User: The target is a GIY-YIG nuclease family protein from Austwickia: MTGHVGEHPYRGFTPRAGIYSITCQRTGKTYVGCTDHLVGAMNGHRFKLANGMHPNRVMQADYDAYGDTAFDYSIHDEIAAEEYADTSIADLDALRDLWVDQLGLDEGRTY

The starting 83-residue minibinder is: MKNKKLKEQLKSKFKKYAKAGKFKKFYLLLKRFKKHFEKNADEDDPEDKALLKLMNKMMKELKKAIKEEKKEKKKKKKKKKKK

Computed backbone of the complex, before any changes:
């Protein structure tokens, strides 16, 4: 469910594998990621940006310029444990590529 | 065209997974993506309709390949049992 991270009772309060995005509202640029640990990945991005350590230099520069409140985090797809058992990180990456294209993100609008 | 890049990606990934013999994996990936695409598709947009048709055709072909793989495994089991 998009936008409801942590509101639903789930096992251990930790979202599963999935596809997420981080959008800077000031520049309109979006990072789309895939992961086997949604909460951990998004918190990792928050930590890196807050400490000036983010490997994506454009994203870090936008964070430095506009602050945390300009960044919107969204979950697009959350894969249940039973479905994930047959899914590799490479399969998640393939799904991520399709999501990038479906979201209409051209080269100038991605981090 | 509206979905040109997405169509190209689907065809490329289909070829890659099929070449690797990963028919079930791509079927499940495509089924999941199709469900998402349907939520956002415009039922009256011919470009979205065309992409849905492509995905359905791909899923049909993958189902056939999965079914053939199962038949081949059964034949090998039957051969081993008779020997």

What is the site like?

Model: A target helix presents Ala94, Leu95, Leu98 and Trp99 among polar Asp91, Asp97, Asp101 and Gln102, with Asp77 and Glu83 nearby. Two binder helices face it. All structures and outcomes here are computed, not measured. Residues cited up to 40 are the binder's, and those from 77 onward are the target's.

User: Label lysine 13 to glutamate, tyrosine 17 to glycine and phenylalanine 33 to isoleucine: gain, loss or neutral?

Model: A predicted loss, with no reliable pose. Lys13 paired with Asp97, which glutamate probably repels. Tyr17's hydrogen bond to Asp91 and Phe33's packing on Leu95 and Leu98 are also at stake.

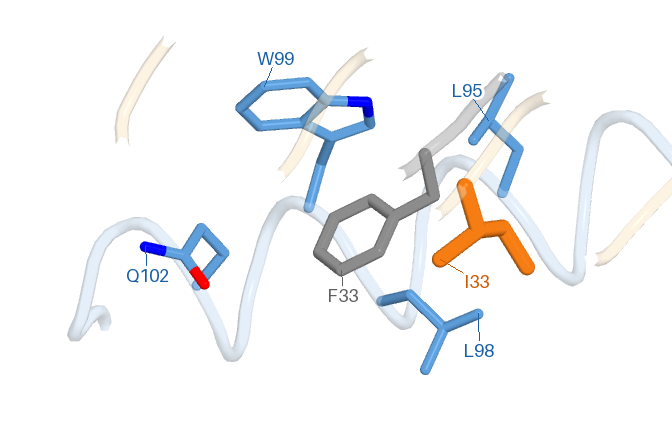
Phenylalanine 33 to isoleucine near Leu95 and Leu98, with the old side chain gray, the new orange and target residues blue. Only one of the repeated predictions is pictured each time, with dashes for its possible hydrogen bonds; the text counts only contacts that most of the models share.

User: Do leucine 6 to lysine, leucine 29 to asparagine and arginine 32 to isoleucine leave affinity intact?

Model: No, predicted affinity drops, and placement is uncertain. The leucines covered Leu98 and Ala94, likely poor partners for polar replacements, and isoleucine cannot reproduce Arg32's salt bridges to Asp77 and Glu83.

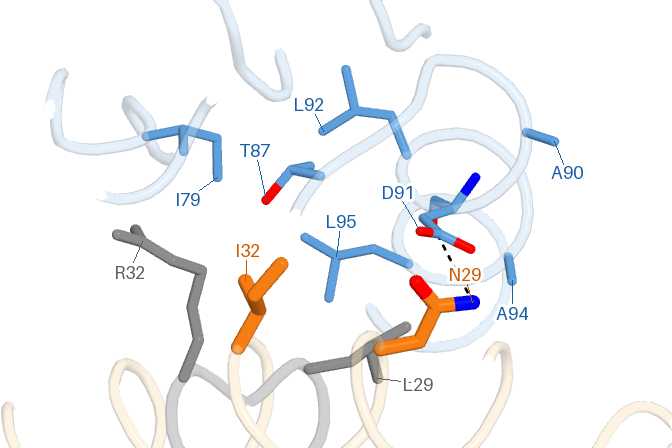
Arginine 32 to isoleucine and leucine 29 to asparagine near Ile79 and Ala94.

User: Tyrosine 17 to arginine, arginine 32 to leucine, histidine 36 to phenylalanine: good idea or bad?

Model: Bad; modelled binding drops. His36 lay against Trp99, but without a dependable pose, its replacement cannot be weighed against losing Arg32's charge or Tyr17's ring.

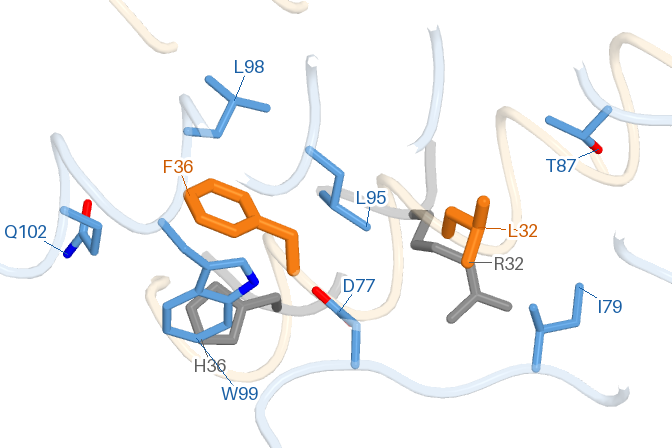
Arginine 32 to leucine and histidine 36 to phenylalanine near Asp77 and Trp99.

User: Which direction does binding move with lysine 13 to phenylalanine, arginine 32 to isoleucine and phenylalanine 37 to arginine?

Model: Downward, in the prediction, with no clear pose. Two salt-bridging residues go, and arginine apparently cannot compensate where Phe37 met Gln102.

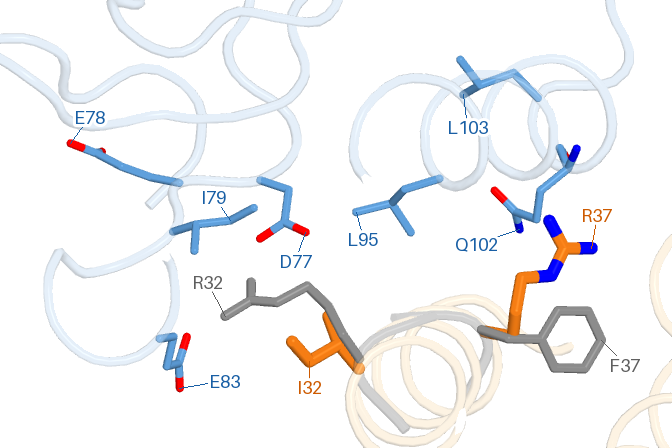
Arginine 32 to isoleucine and phenylalanine 37 to arginine, overlaid on the earlier pose near Asp77 and Gln102.

User: Does the variant with lysine 5 to methionine, tyrosine 17 to leucine and arginine 32 to glutamine retain less affinity?

Model: Yes, it is predicted to retain less. Its geometry is unsettled, but neutralizing Lys5 beside Asp101 and Arg32 beside Asp77 plausibly weakens attraction.

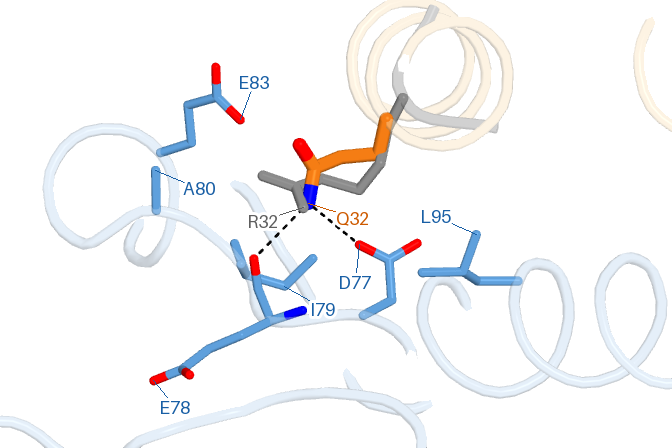
Arginine 32 to glutamine near Asp77 and Glu83.

User: Is binding preserved, improved or reduced following leucine 29 to tyrosine, arginine 32 to glutamate and phenylalanine 33 to asparagine?

Model: Reduced, as computed, with no trustworthy pose. Glutamate would face acids, and asparagine would cover the target's leucines poorly. The starting design remains the current lead.

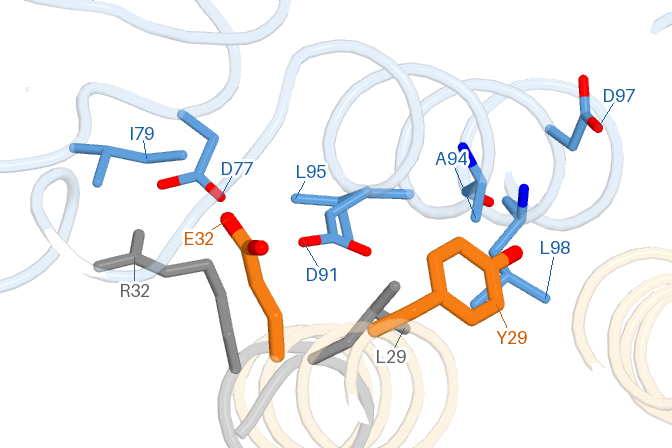
Arginine 32 to glutamate and leucine 29 to tyrosine, overlaid on the earlier pose near Asp77 and Asp91.

User: Label leucine 6 to isoleucine, tyrosine 17 to phenylalanine and asparagine 40 to glutamate: gain, loss or neutral?

Model: A large predicted gain, making this the current lead. On the first helix, Ile6 keeps Asp101 and Gln102 but leaves Leu98, while Phe17 keeps Ala94 without the Asp91 hydrogen bond. Position 40 still only grazes Gln102. Lys2 now reaches Gln102 and Gln9 bonds to Asp97's backbone, so the helix may sit better, though no single mutation can be credited.

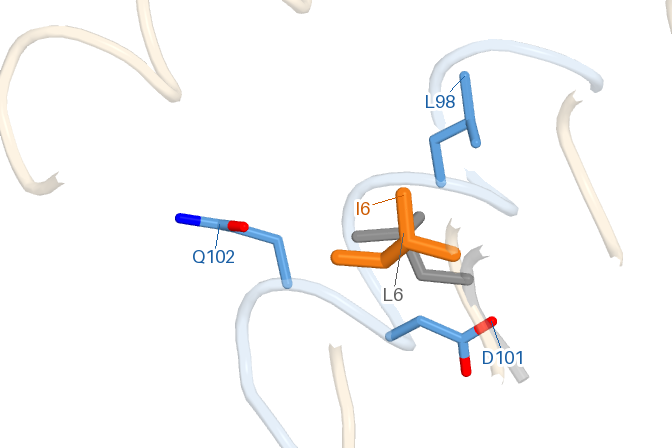
Leucine 6 to isoleucine near Leu98, Asp101 and Gln102.

User: Do phenylalanine 17 to glutamate and phenylalanine 37 to methionine leave affinity intact?

Model: No, predicted affinity drops sharply. Met37 packs against Gln102, but Glu17 loses Ala94, perhaps repelled by nearby Asp91, and Lys13's salt bridge disappears.

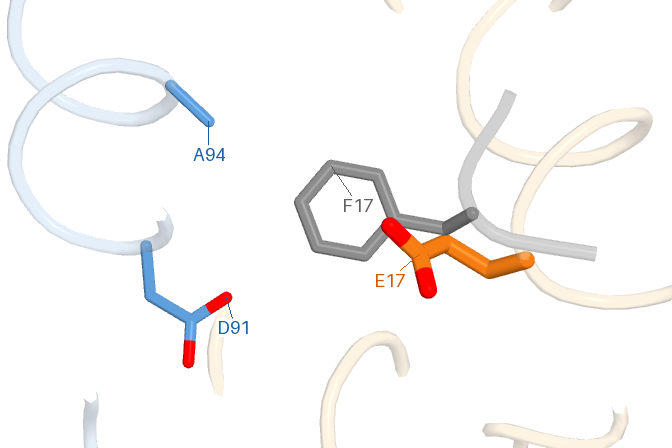
Phenylalanine 17 to glutamate near Asp91 and Ala94.

User: Lysine 2 to serine, lysine 5 to asparagine, lysine 25 to arginine: good idea or bad?

Model: Bad; modelled binding falls steeply. Arg25 keeps the Asp91 salt bridge and adds a hydrogen bond to Ser88. However, Ser2 loses Gln102 and Asn5 meets Asp101 uncharged, which may outweigh that addition.

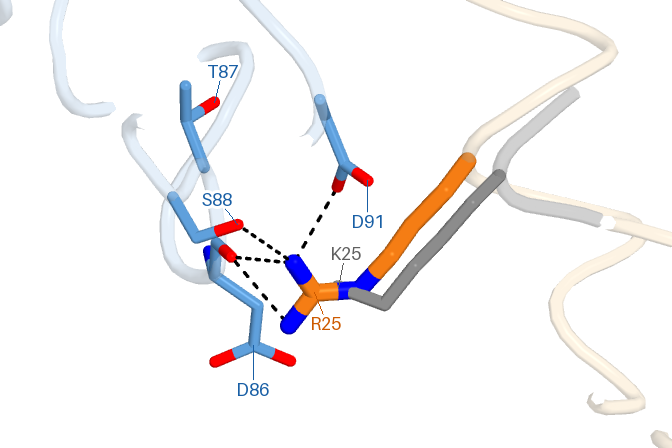
Lysine 25 to arginine near Asp86, Ser88 and Asp91.

User: Which way does binding move with lysine 5 to glutamate, glutamine 9 to leucine and lysine 13 to leucine?

Model: Far downward, by prediction, leaving no credible pose. Leucine side chains cannot replace the polar bonds to Asp97 and Asp101, and Glu5 probably repels Asp101.

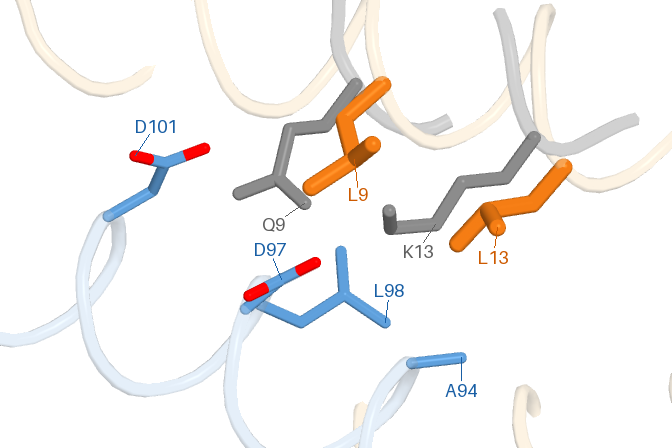
Glutamine 9 and lysine 13, each to leucine, near Asp97 and Asp101.

User: With isoleucine 6 to valine, glutamine 9 to methionine and lysine 22 to glutamate, is less affinity retained?

Model: Yes, much less is expected, and placement is unreliable. Methionine would forfeit Gln9's hydrogen bonds, and valine shortens Ile6. Loop residue Lys22 had no steady contact, though reversing its charge may disfavor this acidic site.

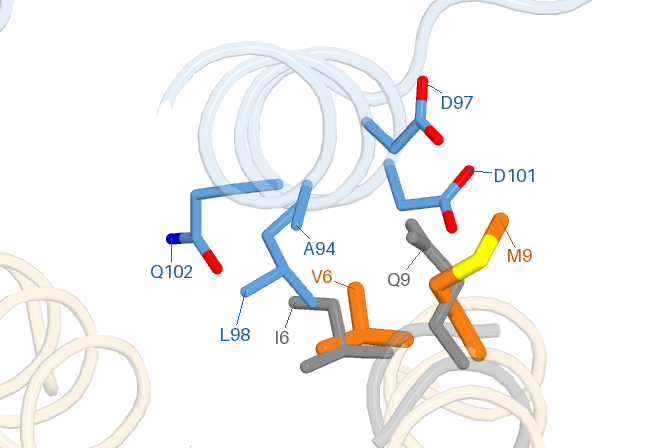
Glutamine 9 to methionine and isoleucine 6 to valine near Asp97 and Asp101.

User: Is binding preserved, improved or reduced following isoleucine 6 to phenylalanine, leucine 10 to methionine and phenylalanine 37 to tyrosine?

Model: Greatly reduced, as modelled. Ile6 met Asp101 and Gln102, and Leu10 met Leu98. Crowding there is possible, but no firm pose confirms it.

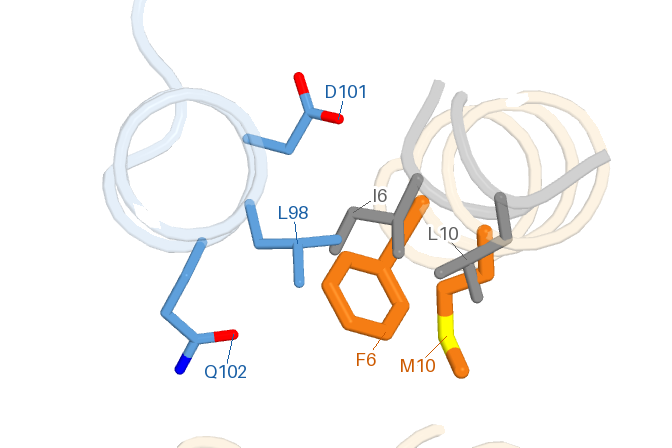
Isoleucine 6 to phenylalanine and leucine 10 to methionine near Leu98 and Gln102.

User: Label isoleucine 6 to serine, lysine 22 to arginine and leucine 29 to tyrosine: gain, loss or neutral?

Model: A large predicted loss, without a settled pose. Serine offers less packing surface, and tyrosine may not fit where Leu29 met Ala94 and Leu95.

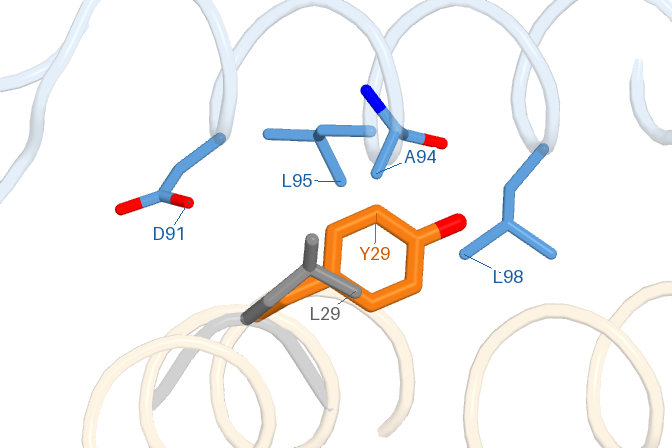
Leucine 29 to tyrosine, overlaid on the earlier pose near Ala94 and Leu95.

User: Do lysine 5 to arginine, glutamine 9 to threonine and lysine 15 to glutamate leave affinity intact?

Model: Predicted affinity actually increases, and this becomes the current lead. Arg5's broad charged group adds a salt bridge to Asp101 and a hydrogen bond to Leu105's backbone. Thr9 loses the Asp97 backbone bond but keeps the bond to Asp101. Position 15 makes no steady contact either way, while Lys22 now pairs with Asp91.

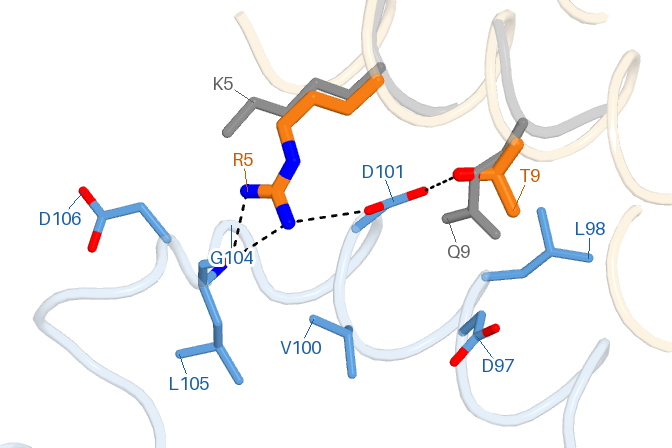
Glutamine 9 to threonine and lysine 5 to arginine near Asp101 and Leu105.

User: Lysine 13 to tyrosine, lysine 25 to valine: good idea or bad?

Model: Good; computed affinity rises, and both mutations join the current lead. Tyr13 hydrogen-bonds to Asp97 and still covers Ala94, while Val25, on the second helix, rests against Asp86, Thr87 and Asp91. Both lysines' salt bridges go, suggesting that packing and hydrogen bonding can replace charge pairing here.

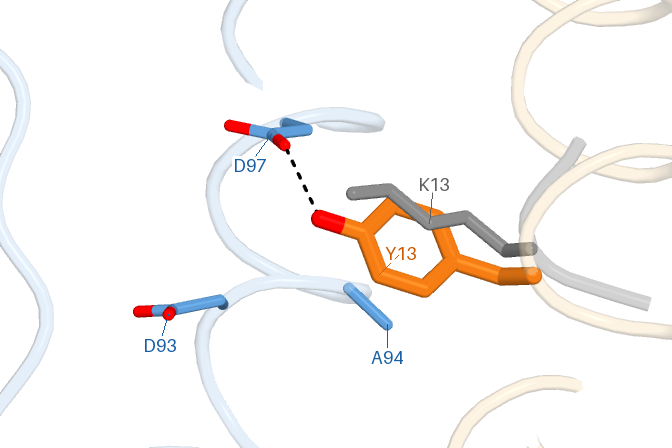
Lysine 13 to tyrosine near Ala94 and Asp97.

User: Which direction does binding move with leucine 10 to tyrosine, phenylalanine 17 to leucine and leucine 28 to methionine?

Model: Sharply downward, in the prediction. Tyr10 adds a bond to Ala94's backbone and Met28 reaches Glu83, but Leu17 loses Ala94 and only brushes Asp91. The binder shifts and Arg5 loses Asp101 and Leu105, probably costing more than the additions return.

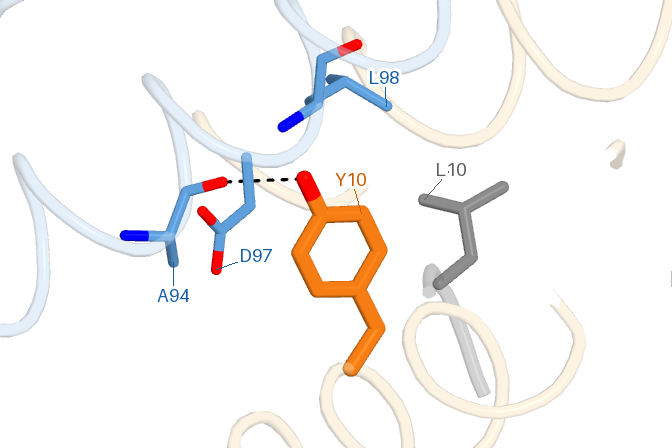
Leucine 10 to tyrosine near Ala94 and Leu98.

User: With threonine 9 to aspartate, leucine 29 to tyrosine and phenylalanine 37 to arginine, is less affinity retained?

Model: Yes, far less is predicted, with no convincing pose. Aspartate would put negative charge beside Asp97 and Asp101, where Thr9 sat, and Tyr29 may again be too bulky.

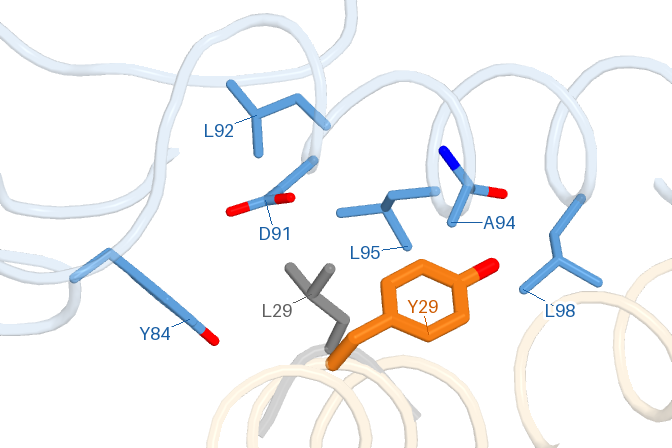
Leucine 29 to tyrosine, overlaid on the earlier pose near Asp91 and Leu95.

User: Is binding preserved, improved or reduced following isoleucine 6 to leucine and phenylalanine 37 to tyrosine?

Model: Reduced, as computed. Leu6 adds Leu98, Tyr37 packs against Gln102 and Phe33 gains Trp99, so the contacts do not explain the decline.

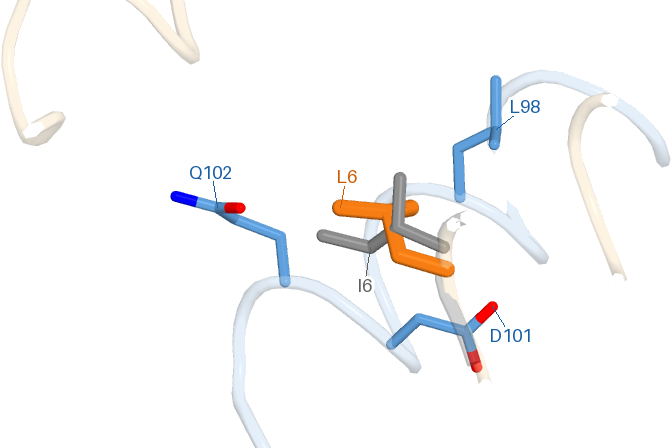
Isoleucine 6 to leucine near Leu98 and Asp101.

User: Label isoleucine 6 to tryptophan and leucine 29 to isoleucine: gain, loss or neutral?

Model: A large predicted loss, with placement unresolved. Tryptophan may crowd Asp101, and isoleucine's branching may disturb the fit Leu29 had against Asp91.

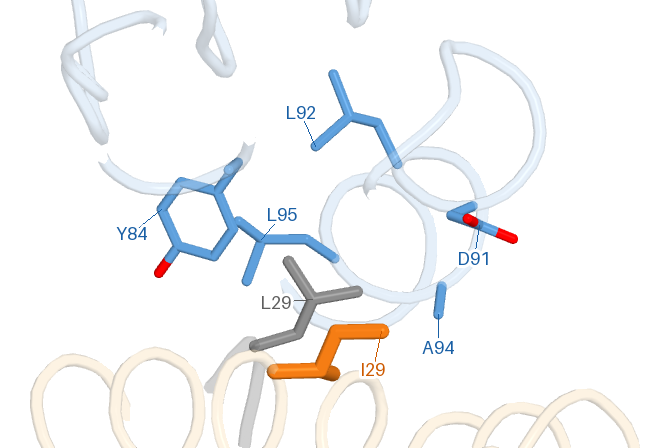
Leucine 29 to isoleucine, overlaid on the earlier pose near Asp91 and Leu95.

User: Which design is best overall?

Model: The one carrying Arg5, Ile6, Thr9, Tyr13, Glu15, Phe17, Val25 and Glu40. Its interface is confidently modelled, and its predicted binding is far better than the start's: MKNKRIKETLKSYFEKFAKAGKFKVFYLLLKRFKKHFEKEADEDDPEDKALLKLMNKMMKELKKAIKEEKKEKKKKKKKKKKK

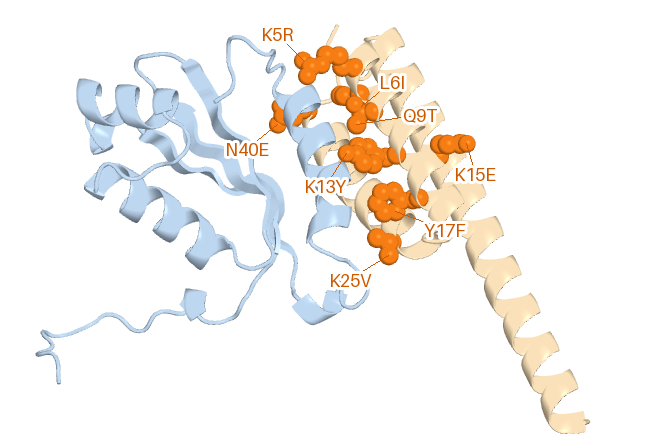
The final complex, with the target pale blue, the binder pale orange and mutated side chains as orange spheres.

User: What does this target want from a binder?

Model: On the first helix, the predictions favor Lys2, Arg5 and Thr9 offering positive charge or hydrogen bonds around Asp101, with Ile6 alongside. They favor leucine at 10 against Leu98 and aromatic rings at 13 and 17 over Ala94.

Beyond it, they favor Lys22 pairing with Asp91, modest aliphatic side chains at 25 and 29, Arg32 bridging Asp77 and Glu83, Phe33 covering Leu95 and Leu98, and His36 against Trp99.

They disfavor acids at 5, 9, 13, 17 or 32, large rings at 6, 10 or 29, and replacing Arg32. Because mutations always came in groups, each of these preferences is an inference.